User: The target is bacterial 3-dehydroquinate dehydratase.

Target sequence: MAGKKKVLVLNGPNLNLLGKRQPEIYGHLSLEQINKQIRALAKELGVNVEIRQSNNEGELVTWIQEAPKQFRAIVINPAAYTHSSVALRDAITAAGLPTIEVHISNIYRREEFRKHSYIAGAAVGQIAGFGVQSYLLGLRAAAELL

Starting minibinder: MKKKLTEEEARKILEKIIENAEKYEIYRKEPGELYLALYRFNEKLLDLIDELIRYYLRKGEKVIINVFPDEE

Predicted complex (target, then binder):
Amino acid sequence: MAGKKKVLVLNGPNLNLLGKRQPEIYGHLSLEQINKQIRALAKELGVNVEIRQSNNEGELVTWIQEAPKQFRAIVINPAAYTHSSVALRDAITAAGLPTIEVHISNIYRREEFRKHSYIAGAAVGQIAGFGVQSYLLGLRAAAELL
Amino acid sequence: MKKKLTEEEARKILEKIIENAEKYEIYRKEPGELYLALYRFNEKLLDLIDELIRYYLRKGEKVIINVFPDEE
């Protein structure tokens, strides 16, 4: 029951501040409110989810490395590490789990340094610019791959 | 347990999605990769976008989809 249909949802740095900072870019929903919608969708789909957030790159790397022991797919919003983390990219590749990269905003319409995703090369899908729906579309995609 | 799309159904879904986009980009940058950018998005199309993403992923293809809100 549990392990065969379990998805790990990972949130990178500063996403714990959603709804408080830069709402004109990221919207007014808090991460807790977003997670509530993710869990409701997971229940509807009949899949289990575990949702985590860290500002620490190494912690995210370790969670990805360990994910195959318990999970069948990853949905990840890497936040700022999207644009800099070879380590997360390599961890996703090594873990071998289907991984969907998601973003609330369109990362390609922001500062020049934000136009590149290191994660996209390791992910099987990238969904950006749909607001909270990016996460929900990502979970549906991940559930399809279980 | 969602119904699997046929190739014909997926093509019609894609056509419907891009008909609602004032501007779009679609191409296969690599074999087995779909890139789709939409420059206008109607939330009523979310179910169709979901079906399309899952169709290509089931085929073992990589999917990149981006929405650019209300801008040129």

Expert: All structures and binding effects described here come from computer prediction, not laboratory measurement.

User: The first trial swaps binder leucine 46 to isoleucine and isoleucine 64 to arginine. Leu46, in the second helix, touches target Gln133; Ile64, in the third strand, touches target Gln126. What happens?

Expert: The pair is predicted to boost binding, and this design becomes the parent. Ile46 reaches target Phe130 and Leu137 as well as Gln133, while Arg64 still meets Gln126. Binder Lys62 loses a hydrogen bond to target Ala120, and binder Lys2 no longer sits near the like-charged target Arg140. Fuller hydrophobic packing may help, but neither swap is isolated.

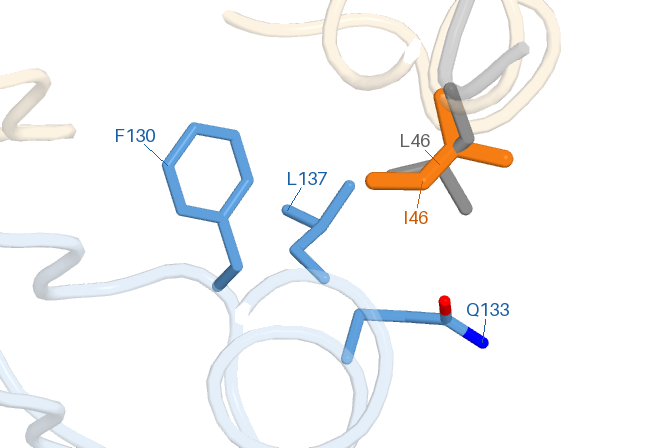
Leucine 46 to isoleucine, with the old side chain gray, the new one orange, and target Phe130, Gln133 and Leu137 blue. Each close-up shows one of several predicted models, with close polar atoms joined by dashes; the text follows the consensus of the predictions, so the two can differ.

User: What about phenylalanine 41 to tyrosine with arginine 58 to phenylalanine? Loop residue Phe41 rests on target Phe130, and helical Arg58 forms a salt bridge with target Glu144.

Expert: Together they are predicted to diminish binding sharply, so the parent stays. Tyr41 keeps its contact, but Phe58 only grazes Glu144. The lost charge pairing is a plausible cause.

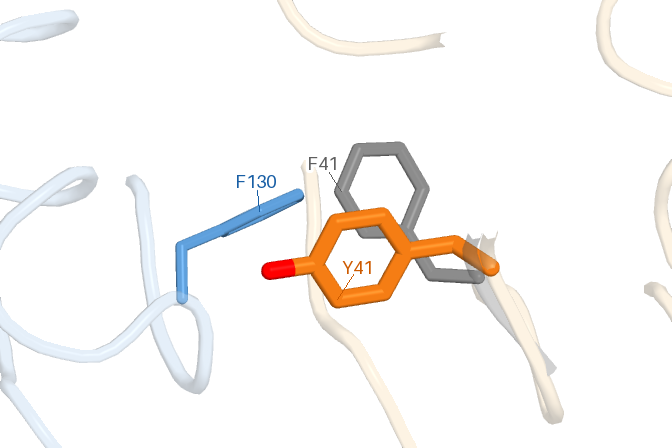
Phenylalanine 41 to tyrosine, beside target Phe130.

User: And phenylalanine 41 to tyrosine with phenylalanine 68 to threonine? Strand residue Phe68 lies against target Asn106 and Arg109.

Expert: Predicted binding is about the same, and neither swap is kept. Thr68 and binder Asn66 now hydrogen-bond to Asn106, perhaps offsetting the lost ring. Tyr41 again meets target Phe130 and appears tolerated, pointing to position 58 as the previous trial's problem.

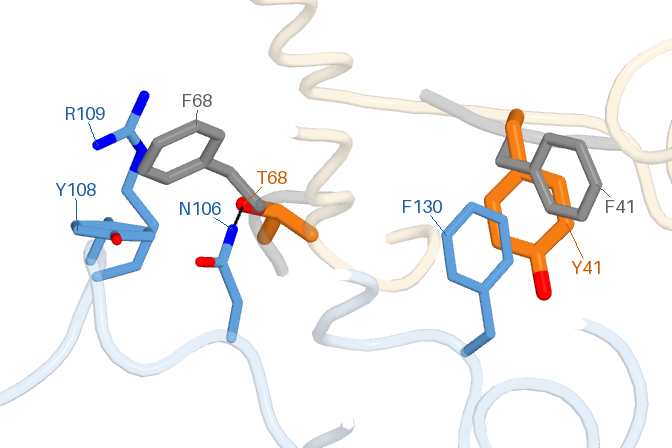
Phenylalanine 68 to threonine and phenylalanine 41 to tyrosine, with target Asn106, Tyr108, Arg109 and Phe130.

User: Next come isoleucine 49 to lysine and glutamate 61 to glutamine. Helical Ile49 sits against target Phe130 and Leu137; loop residue Glu61 skims target Val124.

Expert: This trial is predicted to diminish binding greatly and is dropped. No reliable bound arrangement emerges. Burying lysine's charge in a hydrophobic patch is the likelier cause, though the swaps are not separated.

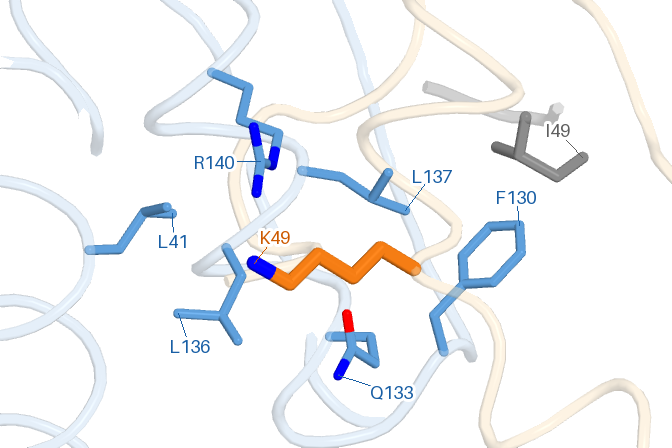
Isoleucine 49 to lysine, overlaid on the parent's pose near target Phe130, Gln133, Leu137 and Arg140.

User: How does isoleucine 53 to leucine fare? This helix residue contacts target Ile127 and Leu137.

Expert: Modest as it looks, it is predicted to diminish binding steeply, and Ile53 stays. Leu53 keeps Ile127 but trades Leu137 for target Ala141, while binder Leu57 loses target Leu145. Side-chain shape seems to matter here as well as hydrophobicity.

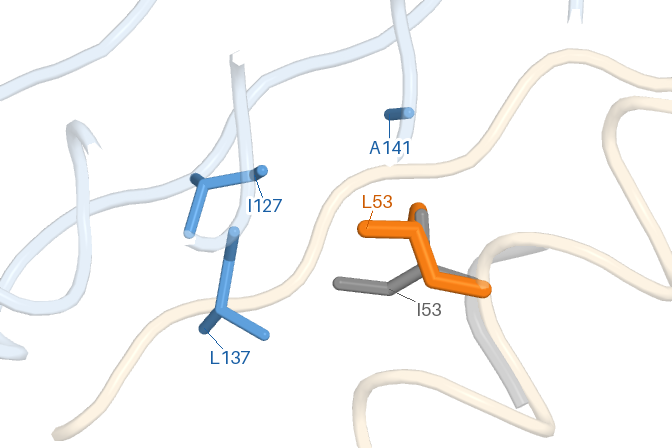
Isoleucine 53 to leucine, among target Ile127, Leu137 and Ala141.

User: And lysine 62 to methionine? Lys62, on the strand, leans on target Val124.

Expert: The swap is predicted to diminish binding severely and is discarded. Met62 only brushes target Ala120, Ala123 and Val124. Lysine's amine may suit the backbone oxygens nearby, though the parent's contacts don't explain so large a drop.

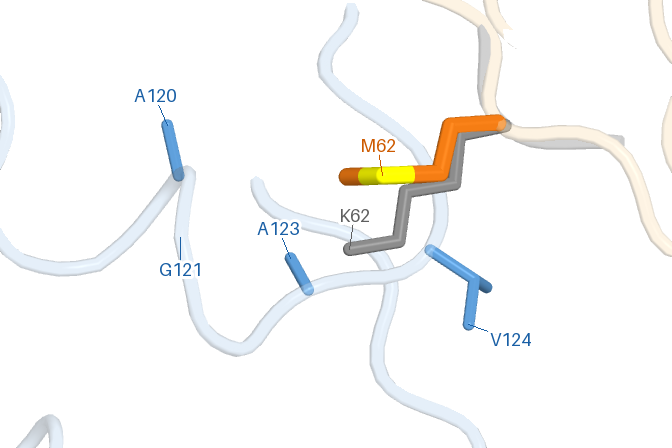
Lysine 62 to methionine, near target Ala120, Gly121, Ala123 and Val124.

User: What about valine 67 to asparagine? Val67 hydrogen-bonds through its backbone to target Asn106 and Ala128, and touches target Gly129 and Phe130.

Expert: This is predicted to boost binding, making it the new parent. Asn67 retains those contacts and adds a hydrogen bond to the Gly129 backbone, which valine's side chain cannot make. That bond probably secures this end of the strand. Elsewhere, binder Arg58 nestles against target Glu144, while binder Phe41 leaves Phe130.

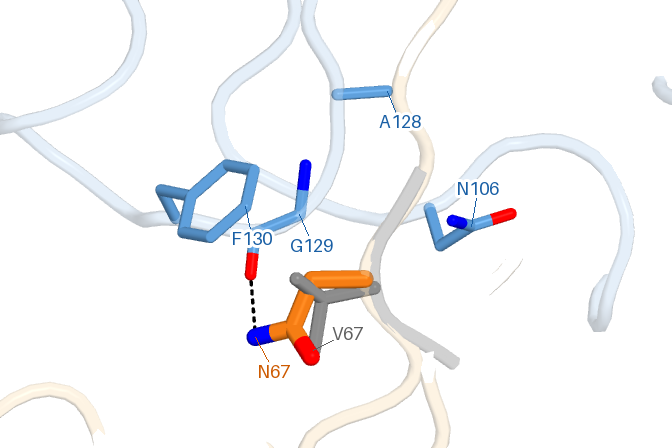
Valine 67 to asparagine, with target Asn106, Ala128, Gly129 and Phe130.

User: Does isoleucine 65 to asparagine change anything? Ile65 pairs its backbone with target Gln126 and Ala128, and its side chain meets target Phe130.

Expert: It is predicted to diminish binding drastically, so Ile65 remains. The binder finds no dependable placement. Asparagine favors strands less and would put a polar group against Phe130, and either could unsettle the pairing.

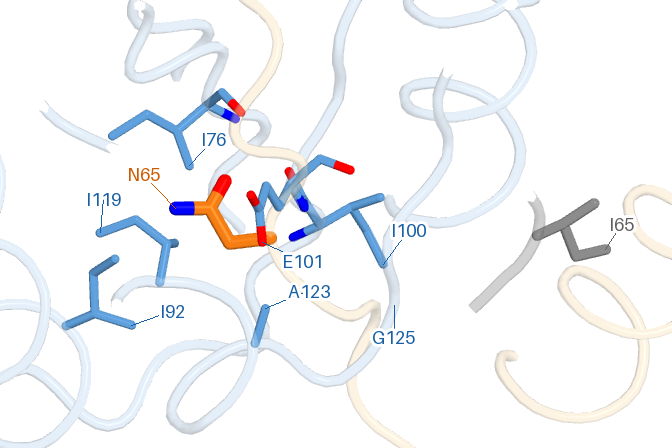
Isoleucine 65 to asparagine, overlaid on the parent's pose, with target residues including Ile100, Ala123 and Gly125.

User: Next are arginine 54 to glutamate and lysine 62 to arginine. Helical Arg54 makes a salt bridge with target Glu144, and Lys62 touches target Val124.

Expert: The combination is predicted to diminish binding heavily, and both swaps are dropped. The complex has no trustworthy pose. Glu54 would likely repel Glu144, but position 62 has also been sensitive, so either could contribute.

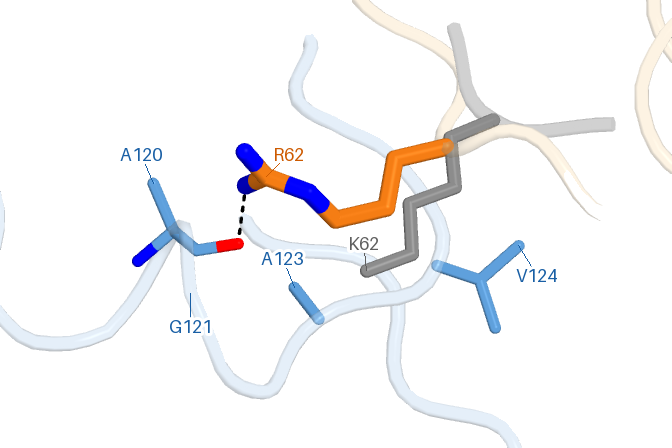
Lysine 62 to arginine, near target Ala120, Gly121, Ala123 and Val124.

User: And glutamate 71 to asparagine? Glu71, in the tail, just reaches target Arg109.

Expert: Binding is predicted to hold steady, and the parent stands. Asn71 makes no lasting contact, suggesting the original touch adds little.

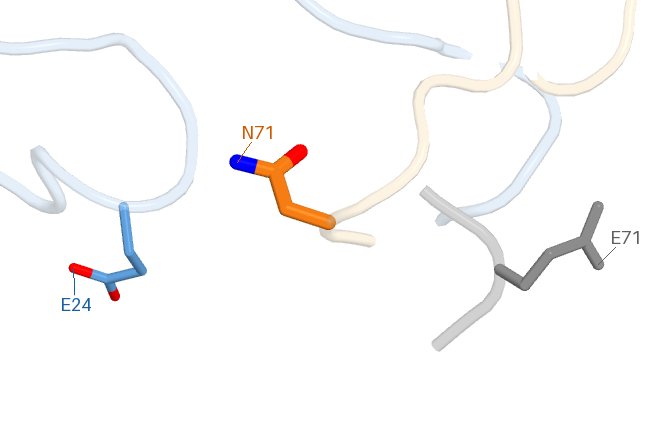
Glutamate 71 to asparagine, with the old binder overlaid on the new pose and target Glu24 drawn.

User: What if glutamate 71 to asparagine joins isoleucine 65 to valine, at the strand position facing target Phe130?

Expert: Again predicted binding hardly moves, and neither is adopted. Asn71 stays loose, while Val65 preserves the backbone pairing and Phe130 contact. Unlike asparagine, valine is hydrophobic and branched near the backbone, which probably suffices.

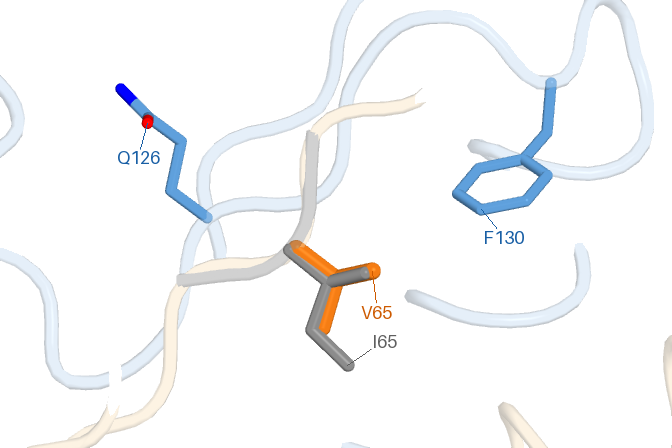
Isoleucine 65 to valine, beside target Gln126 and Phe130.

User: How about valine 63 to isoleucine? Val63 forms backbone hydrogen bonds with target Val124 and Gln126.

Expert: No real change in binding is predicted, so Val63 stays. Ile63 makes the same bonds, presumably because both residues suit a strand.

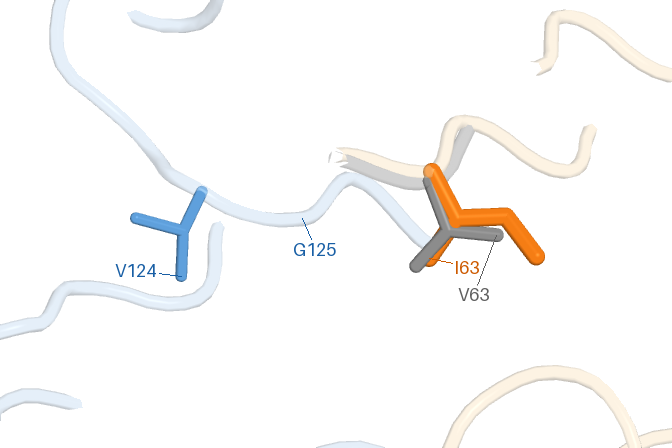
Valine 63 to isoleucine, beside target Val124 and Gly125.

User: And arginine 64 to leucine with glutamate 72 to aspartate? Arg64 rests on target Gln126; terminal Glu72 grazes target Arg109.

Expert: The pair is predicted to leave binding much as it is and is not kept. Leu64 still meets Gln126, Asp72 has no stable partner, and binder Lys62 gains hydrogen bonds to the backbone of target Ala120 and Ala123. Charge at 64 looks dispensable, hinting that Ile46 matters more in the first trial.

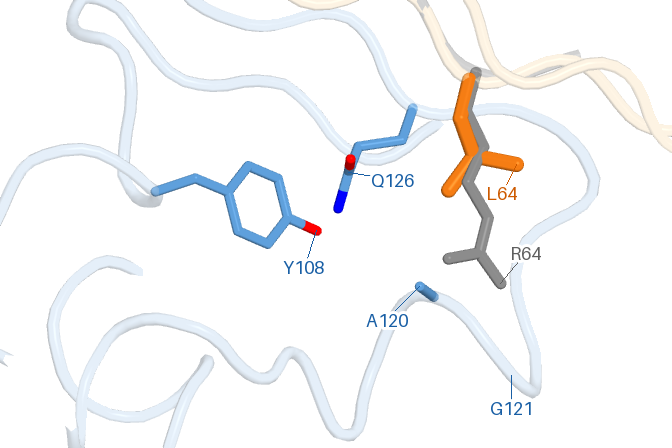
Arginine 64 to leucine, near target Tyr108, Ala120, Gly121 and Gln126.

User: What about asparagine 67 to serine? Asn67 hydrogen-bonds to target Asn106, Ala128 and Gly129, and touches target Phe130.

Expert: Predicted binding stays level, and the parent keeps Asn67. Serine reproduces every contact, including the Gly129 bond, supporting the idea that a small polar side chain suits this spot.

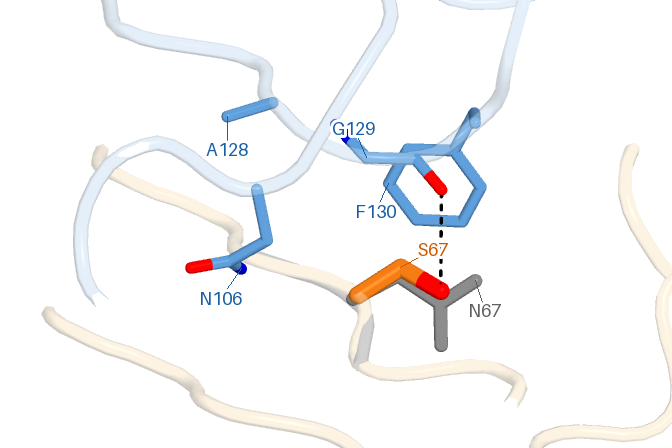
Asparagine 67 to serine, with target Asn106, Ala128, Gly129 and Phe130.

User: And glutamate 43 to aspartate with isoleucine 65 to valine? Loop residue Glu43 skims target Gly129 and Phe130, while Ile65 lies against Phe130.

Expert: These are predicted to make little difference to binding, so the parent is unchanged. Val65 again keeps the strand's contacts. Asp43 has no consistent contact, suggesting this position is peripheral.

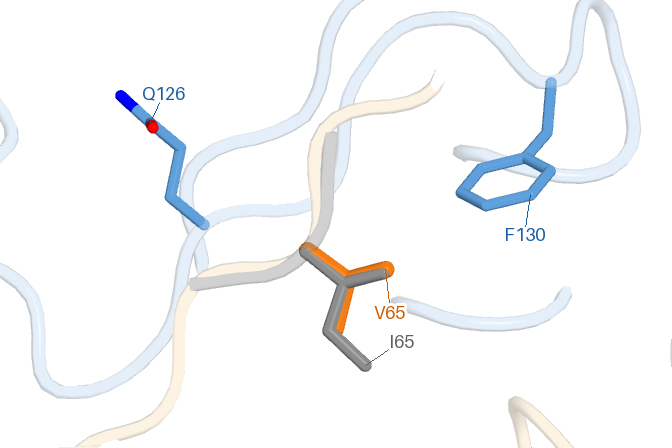
Isoleucine 65 to valine, with target Gln126 and Phe130.

User: What does isoleucine 49 to proline do, where the helix meets target Phe130 and Leu137?

Expert: It is predicted to diminish binding strongly and is discarded. No convincing complex forms. Proline lacks the backbone hydrogen a helix needs, so it probably distorts the helix while giving up isoleucine's packing.

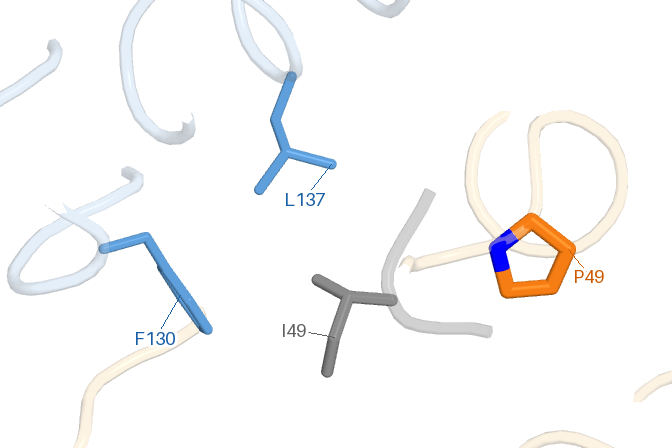
Isoleucine 49 to proline, overlaid on the parent's pose beside target Phe130 and Leu137.

User: Which design is best overall?

Expert: The one carrying leucine 46 to isoleucine, isoleucine 64 to arginine and valine 67 to asparagine. It is predicted to bind far better than the start, with a confidently modelled interface.

Final sequence: MKKKLTEEEARKILEKIIENAEKYEIYRKEPGELYLALYRFNEKLIDLIDELIRYYLRKGEKVRINNFPDEE

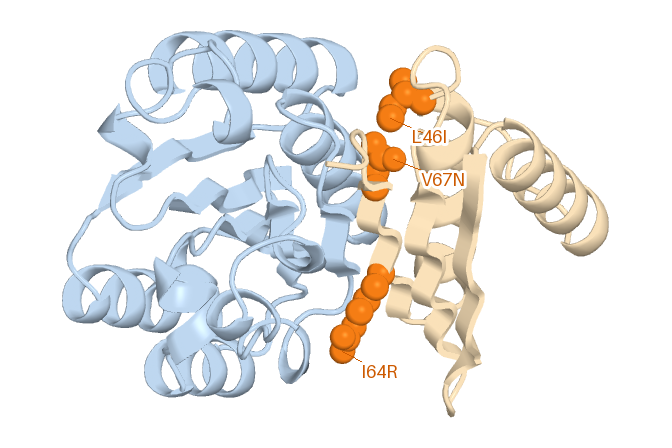
The final complex, with the target pale blue, the binder pale orange and the changed side chains as orange spheres.

User: What does this target want from a binder?

Expert: The predictions favor a helix and a strand working together. On the binder's helix, Ile46, Ile49, Ile53 and Leu57 cover a hydrophobic surface that includes target Ile127, Phe130, Leu137 and Leu145, while Arg54 and Arg58 pair with target Glu144.

The binder's strand pairs with the target backbone from Val124 to Ala128. It favors lysine at 62, valine or isoleucine at 63 and 65, and asparagine or serine at 67 to bond with target Gly129. Binder positions 41, 43, 64, 68, 71 and 72 appear more forgiving.

The predictions argue against proline at 49, leucine at 53, methionine at 62 and asparagine at 65. Less certainly, since those swaps come in pairs, they disfavor a charge at 49 and removing either arginine facing target Glu144.